The starting design is a 75-residue minibinder that lays its first helix, its N-terminal loop and one face of its sheet against a largely helical patch on an archaeal SRPBCC family protein.

Target sequence: MASFKVFGAPLKIRYSGFFDWGGLYRLVWDWLQKRQFRVHEKRYKDKPDTPLGSEIEVDVTGEREVTEYYKYKVAVSYHLWESKEVPVIIKGKQGRRMRGRIHISIEGEVITDWQGRFKKNGLYKAMGEFLDKVILKYDRNIKYIDPLDKDLHRLEAEIKKFLKMETQASSVG

Starting design: GLYLTDEDLQQLDDAFEKYSGDVVKTSYYVSEDENYYIFSAKLEYEDYYETVHFKIYKDENGNLQVEIYEEIIPK

Co-folded model of the target and the binder:
Amino acid sequence: MASFKVFGAPLKIRYSGFFDWGGLYRLVWDWLQKRQFRVHEKRYKDKPDTPLGSEIEVDVTGEREVTEYYKYKVAVSYHLWESKEVPVIIKGKQGRRMRGRIHISIEGEVITDWQGRFKKNGLYKAMGEFLDKVILKYDRNIKYIDPLDKDLHRLEAEIKKFLKMETQASSVG
Amino acid sequence: GLYLTDEDLQQLDDAFEKYSGDVVKTSYYVSEDENYYIFSAKLEYEDYYETVHFKIYKDENGNLQVEIYEEIIPK
């Protein structure tokens, strides 16, 4: 079983201001589910009691077996600093928003031989390495890595669009 | 490179099942036009070595072919 990163460095989004945190979280979760990923919240930390607000860390993962040989893994990490949920007026209606600073990180991986077919003994392992590094390299890149790359850039764009809509007051200012 | 289906990968798996020797070394060859590959292994058994060559390619119908060439080497 080998892992091939989709990106050399994670896709990153930085935002500061007011945002619908629950809506953003649900947007990403639903985006993954629509694409047949099994989604799991791997980690949640809330560090209250700083003078400026809470620090929150959330890690969400999605996994999807694409073939009997290839599997996708996606990781979306959220890190919020100095965050407080505050009442706001949105289009004339009272609501609640998170106020703070958020960084979002998106990573993708393509995993080969996820069933361990080529791990039975030394001969199988050597063949598995030859498959991954030589025979299947082009196929992996074109049919699996590149499509996942494109999809994750679409997720990035949807997150940016969501956050842009939350900045109506700042985009007017 | 070769596009291999799940059935093709199973065929490679099946081709390896009869070899139980300890791997001494491996090597490979990629043809100049990349239309076939040779995976080679030297396997150690109690009283002999066996060198096995697996020639791997897709035929004119797109079917995976695994041709096996063996040589026994007494210790």

None of these binders has been made or assayed, so every structure and every effect on binding is a prediction.

From the binder's helix, Leu9, Leu12 and Phe16 cover a hydrophobic surface formed by the target's Tyr69, Phe118, Leu123, Tyr124 and Met127, while the binder's Asp13 forms salt bridges with target Arg117 and Lys120. The sheet brings Tyr28, Tyr37 and Phe39 around the target's Phe130, and the N-terminal loop runs past target Ile135 and Leu136. This design is the first incumbent, the best so far, on which each trial builds until another displaces it.

The first trial puts valine in place of Leu9 and is predicted to destabilize the complex. Valine still reaches from the helix to the target's Tyr69 and Phe118, but nearby the binder's Leu12 loses target Phe118, and its Asp13 stops packing against target Arg117. The shorter, β-branched side chain may seat this stretch of helix less well.

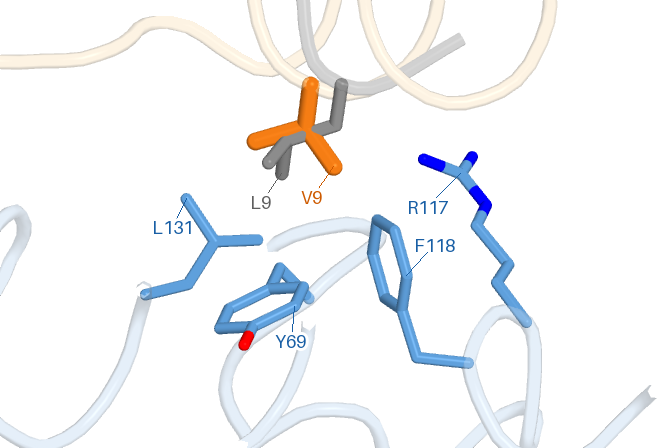
Valine in place of Leu9, with the old side chain gray, the new one orange, and target Tyr69, Arg117, Phe118 and Leu131 blue. Dashes in these pictures mark polar contacts in a single prediction; the discussion ignores those that don't recur across predictions.

Tryptophan in place of Leu9 is predicted to destabilize the complex severely. Leucine rests against the target's Tyr69 and Phe118, whereas this variant cannot be placed reliably, so there are no new contacts to interpret. The indole may simply be too large for a site that also disfavors the smaller valine.

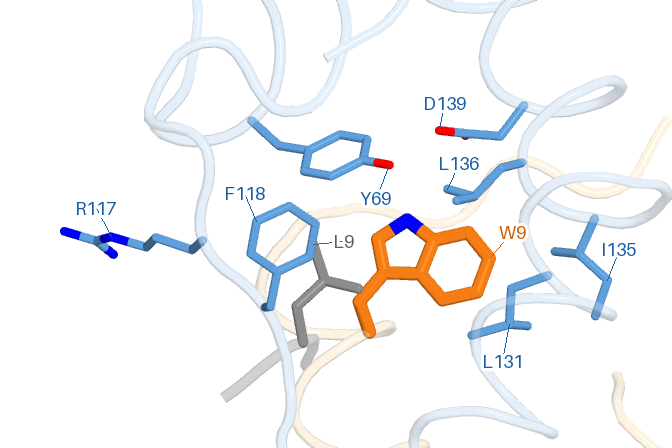
Tryptophan in place of Leu9, with target residues including Tyr69, Phe118 and Leu131.

On the first strand, histidine in place of Thr26 is predicted to destabilize the complex. Threonine lies against the target's Ala126, but histidine finds no lasting partner and the binder shifts. The ring probably fits poorly where the sheet comes close to the target helix.

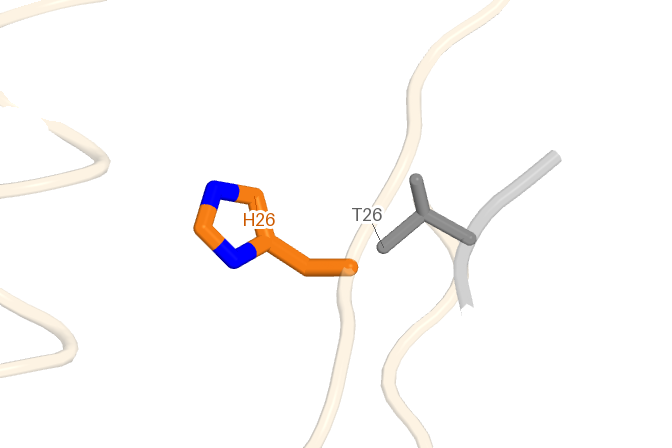
Histidine in place of Thr26, with the old binder laid onto the new pose and no target residue near enough to draw.

Valine in place of Leu4, in the N-terminal loop, is also predicted to be destabilizing. Leucine's contact with target Leu136 disappears, and the binder adopts a different pose in which valine only grazes the target's Phe130 and Ile135. The loop seems to need more reach than valine offers.

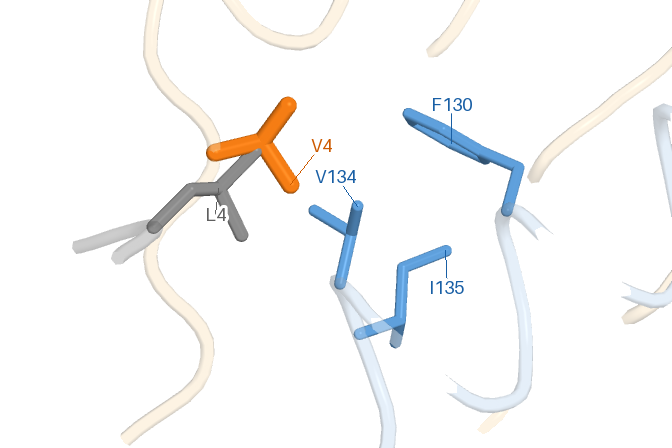
Valine in place of Leu4 near target Phe130, Val134 and Ile135, with the old binder laid onto the new pose.

Phenylalanine in place of Leu2 leaves predicted stability essentially unchanged. Both residues lean on the target's Ile135 and make a backbone-to-backbone hydrogen bond with it. That bond needs no particular side chain, which may explain the tolerance. The incumbent keeps leucine.

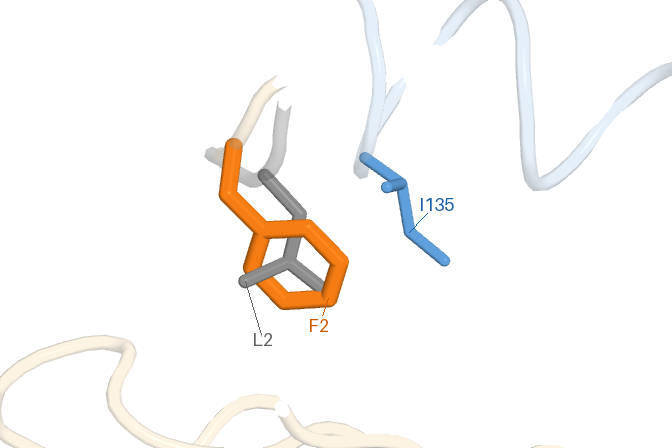
Phenylalanine in place of Leu2, beside target Ile135.

With tryptophan in place of Leu4, the complex is predicted to be about as stable as before. The indole keeps target Leu136 and adds its neighbors Leu131 and Ile135, but the binder's Leu2 loses both its packing and its hydrogen bond to that isoleucine. Gain and loss plausibly cancel, and the replacement is not kept.

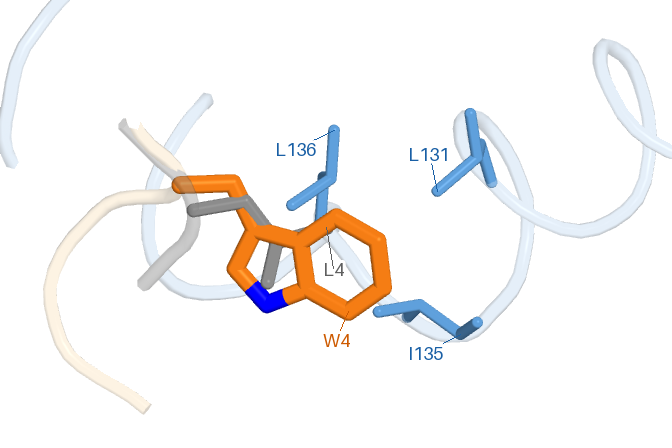
Tryptophan in place of Leu4, with target Leu131, Ile135 and Leu136.

Aspartate in place of Phe16, on the helix, is predicted to destabilize the complex greatly. The phenyl ring covers the target's Leu123, Tyr124 and Met127. Aspartate instead lies against target Lys120 and Tyr124, with a backbone hydrogen bond to the latter. The binder's Phe54 picks up the abandoned leucine and methionine, but its Leu12 loses that methionine, and its Leu2 and Glu17 lose backbone hydrogen bonds. Bringing a carboxylate to a hydrophobic patch is the likely cost.

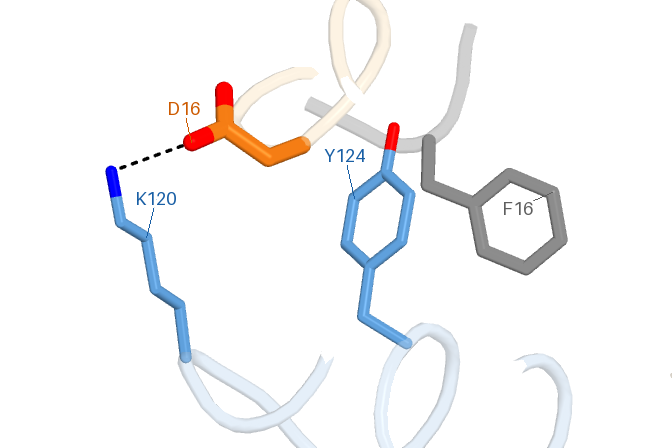
Aspartate in place of Phe16 near target Lys120 and Tyr124, with the old binder laid onto the new pose.

Methionine in place of Phe16 is predicted to stabilize the complex. It touches the same target residues as the ring: Leu123, Tyr124 and Met127. The differences lie in the binder's sheet, where Phe54 gains target Met127 and Ile56 gains target Ile135, although Thr26 leaves target Ala126. A flexible side chain may keep the patch covered while letting the third strand settle closer. This design becomes the incumbent.

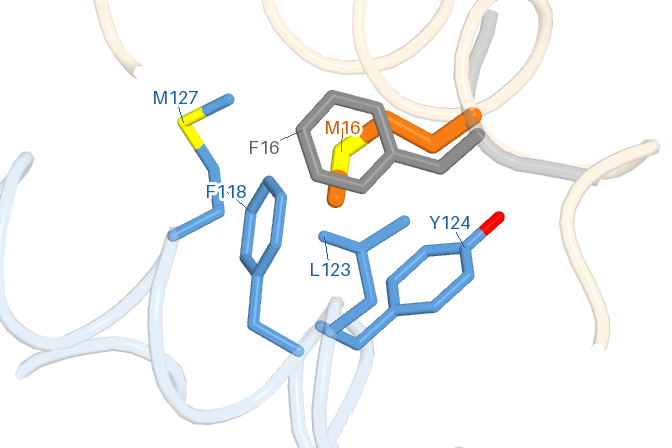
Methionine in place of Phe16, with target Phe118, Leu123, Tyr124 and Met127.

On that background, arginine in place of Glu17 makes no appreciable difference to predicted stability. The glutamate, on the helix, only brushes the target's Lys120 and Tyr124, and arginine puts a positive charge near that lysine. Presumably these long side chains have enough room and solvent to soften the repulsion. Glutamate stays.

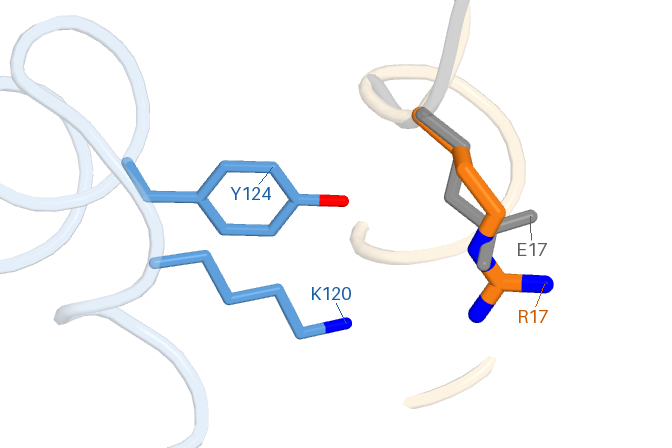
Arginine in place of Glu17, with target Lys120 and Tyr124.

Proline in place of Asp13 is predicted neither to stabilize nor to destabilize the complex. The salt bridges to target Arg117 and Lys120 go, as does the side-chain hydrogen bond to target Tyr124. Proline sits against the target's Phe118 and Tyr124 and preserves the backbone hydrogen bond to the tyrosine. Elsewhere, binder Asp6 loses its hydrogen bond to the backbone of target Glu68, and binder Leu9 leaves target Phe118. Proline is not adopted, but its tolerance, even in a helix, suggests that nonpolar contact can stand in for the salt bridges.

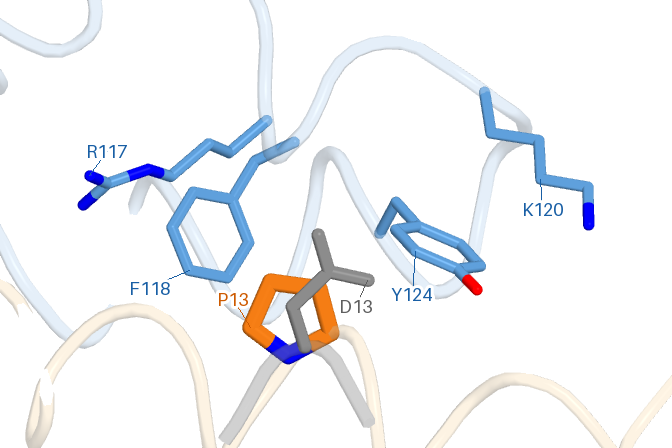
Proline in place of Asp13, with target Arg117, Phe118, Lys120 and Tyr124.

The next trial puts aspartate in place of Leu12, and the predicted destabilization is large. In the incumbent, this helix residue nestles among the target's Phe118, Met127 and Leu131. Aspartate trades those for a salt bridge with target Lys120, the binder shifts, and its Leu2 lets go of target Ile135. As at position 16, a charge appears unable to replace hydrophobic packing, even with new contacts forming elsewhere.

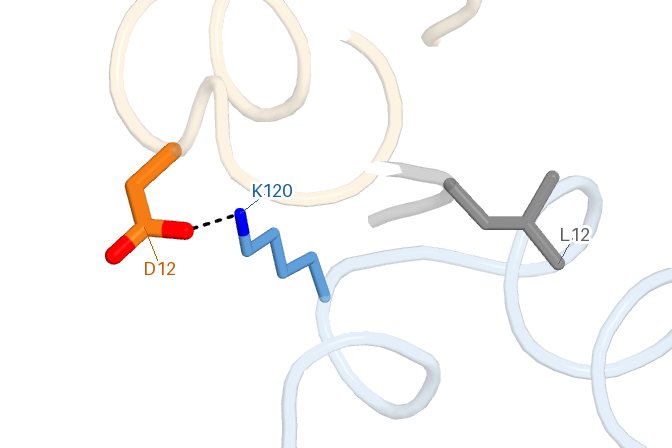
Aspartate in place of Leu12 near target Lys120, with the old binder laid onto the new pose.

Phenylalanine in place of Tyr19, in the loop after the helix, is predicted to destabilize the complex sharply. Tyrosine rests on the target's Leu123, and without its hydroxyl no trustworthy pose emerges. The contacts do not explain this, since the hydroxyl has no evident hydrogen-bond partner on the target.

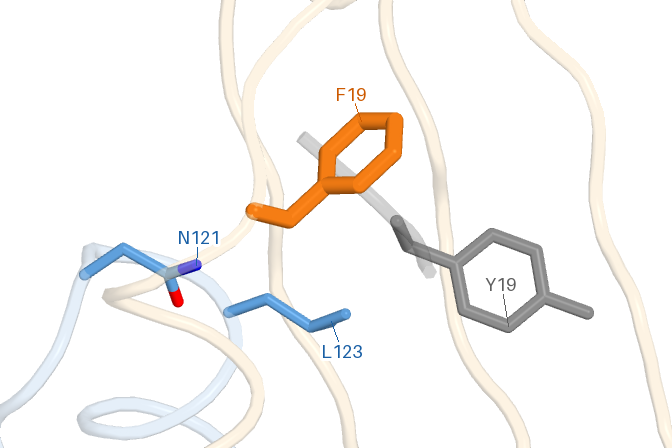
Phenylalanine in place of Tyr19 near target Asn121 and Leu123, with the variant laid onto the earlier design's pose.

On the second strand, leucine in place of Tyr37 is predicted to destabilize the complex. Tyrosine spans the target's Phe130, Val134 and Ile135, of which leucine retains only Phe130. Binder Ile56 also loses target Ile135, and binder Asp6 its hydrogen bond to target Glu68. The breadth of the ring seems to matter, beyond hydrophobicity alone.

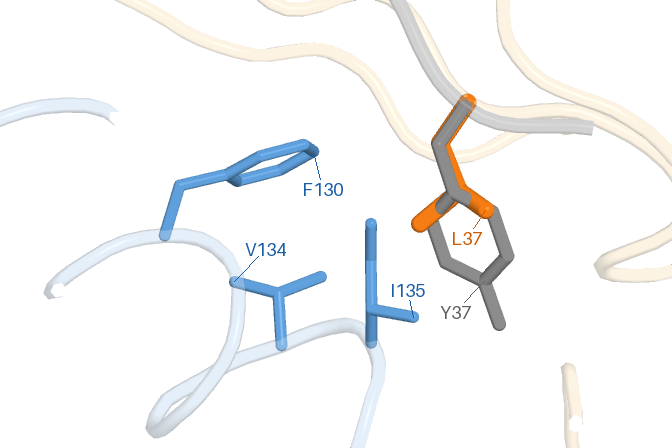
Leucine in place of Tyr37, with target Phe130, Val134 and Ile135.

Phenylalanine in place of Leu4 comes out level with the incumbent in predicted stability. Leucine here already touches the target's Ile135 and Leu136, and the ring adds target Leu131. Taken with valine and tryptophan, this suggests that leucine is long enough and extra bulk buys little. Leucine remains.

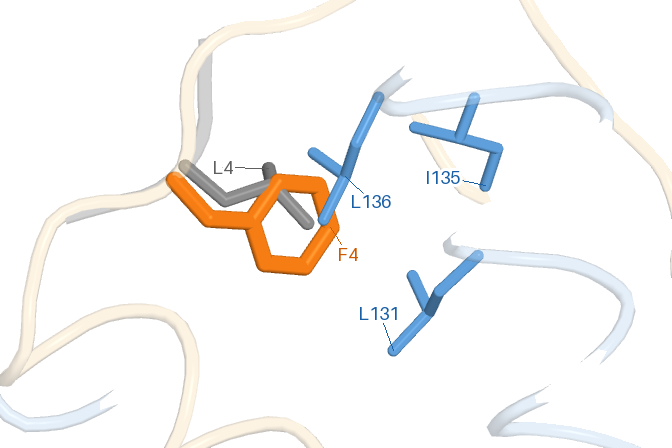
Phenylalanine in place of Leu4, with target Leu131, Ile135 and Leu136.

Lysine in place of Asn63, on the fourth strand, is predicted to be neutral for the complex. Neither side chain makes a persistent contact with the target, which probably explains why the added charge goes unnoticed. The incumbent is unchanged.

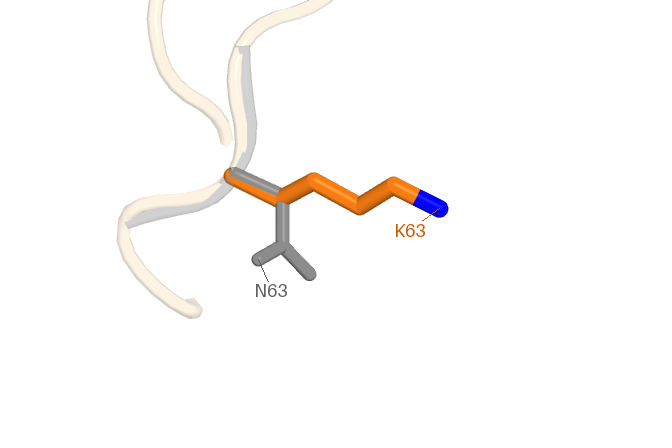
Lysine in place of Asn63, with no target residue near enough to draw.

With leucine in place of Asp13, the prediction is a more stable complex. Leucine gives up the salt bridges and the side-chain hydrogen bond, but it still lies against target Arg117 and Tyr124, keeps the backbone hydrogen bond to the tyrosine, and adds target Phe118. The surrounding packing is redistributed: binder Met16 gains that phenylalanine as binder Leu9 and Leu12 lose it, Leu12 also leaves target Met127, and binder Phe54 reaches target Leu123. Aromatic rings and the aliphatic stem of an arginine plausibly suit a sizeable nonpolar group better than a carboxylate, which must shed water to bind. Proline may offer some of this benefit, offset by its cost to the helix. Leu13 joins Met16 in the incumbent.

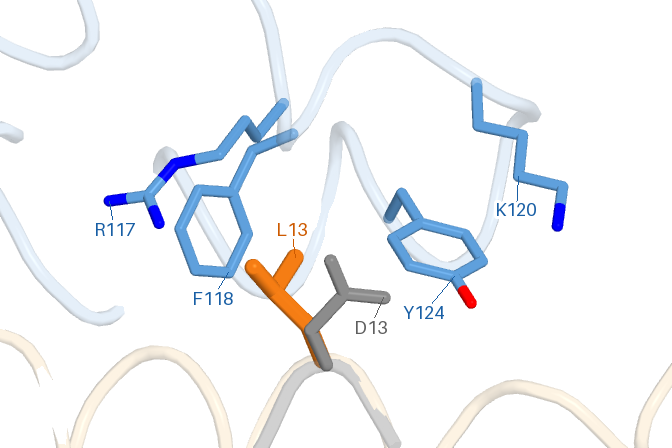
Leucine in place of Asp13, with target Arg117, Phe118, Lys120 and Tyr124.

Glutamine in place of Leu13 is predicted to destabilize the complex. It holds on to target Arg117 and Tyr124, backbone hydrogen bond included, but misses target Phe118. Binder Leu12 regains target Met127, and binder Leu43 takes over from Phe54 against target Leu123. Glutamine is close to leucine in size, so its polarity is the likelier problem, and leucine is retained.

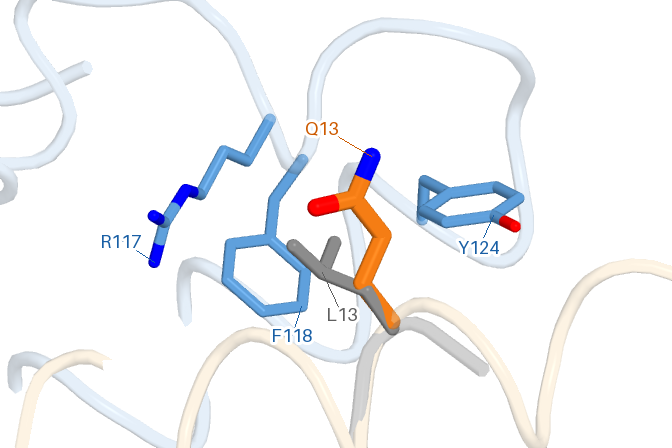
Glutamine in place of Leu13, with target Arg117, Phe118 and Tyr124.

The best design overall carries methionine in place of Phe16 and leucine in place of Asp13. Its interface is modelled with confidence, and the complex is predicted to be far more stable than the starting one.

Final design: GLYLTDEDLQQLLDAMEKYSGDVVKTSYYVSEDENYYIFSAKLEYEDYYETVHFKIYKDENGNLQVEIYEEIIPK

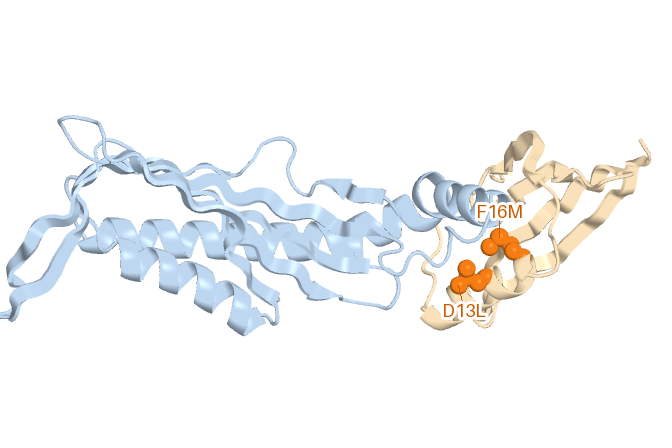
The final complex, with the target pale blue, the binder pale orange, and the binder's Leu13 and Met16 side chains as orange spheres.

Against this target, the predictions favor a binder helix with a continuous nonpolar face. That means leucine at position 9 against target Tyr69, leucine at 12 against target Leu131, leucine at 13 against target Arg117, Phe118 and Tyr124, and flexible methionine at 16 over target Leu123, Tyr124 and Met127. Beyond the helix, they favor tyrosine at binder position 37 across target Phe130, Val134 and Ile135, tyrosine at 19, compact threonine at 26, and a hydrophobic side chain at least as long as leucine at 4. Binder positions 2, 17 and 63 tolerate the replacement tried at each.

The predictions weigh most heavily against aspartate at binder position 12 or 16, tryptophan at 9, and loss of the hydroxyl at 19. They also disfavor smaller side chains at 4, 9 and 37, histidine at 26, and aspartate or glutamine at 13. Although the target's Arg117 and Lys120 invite salt bridges, well-fitted hydrophobic packing beside them is predicted to give the more stable complex.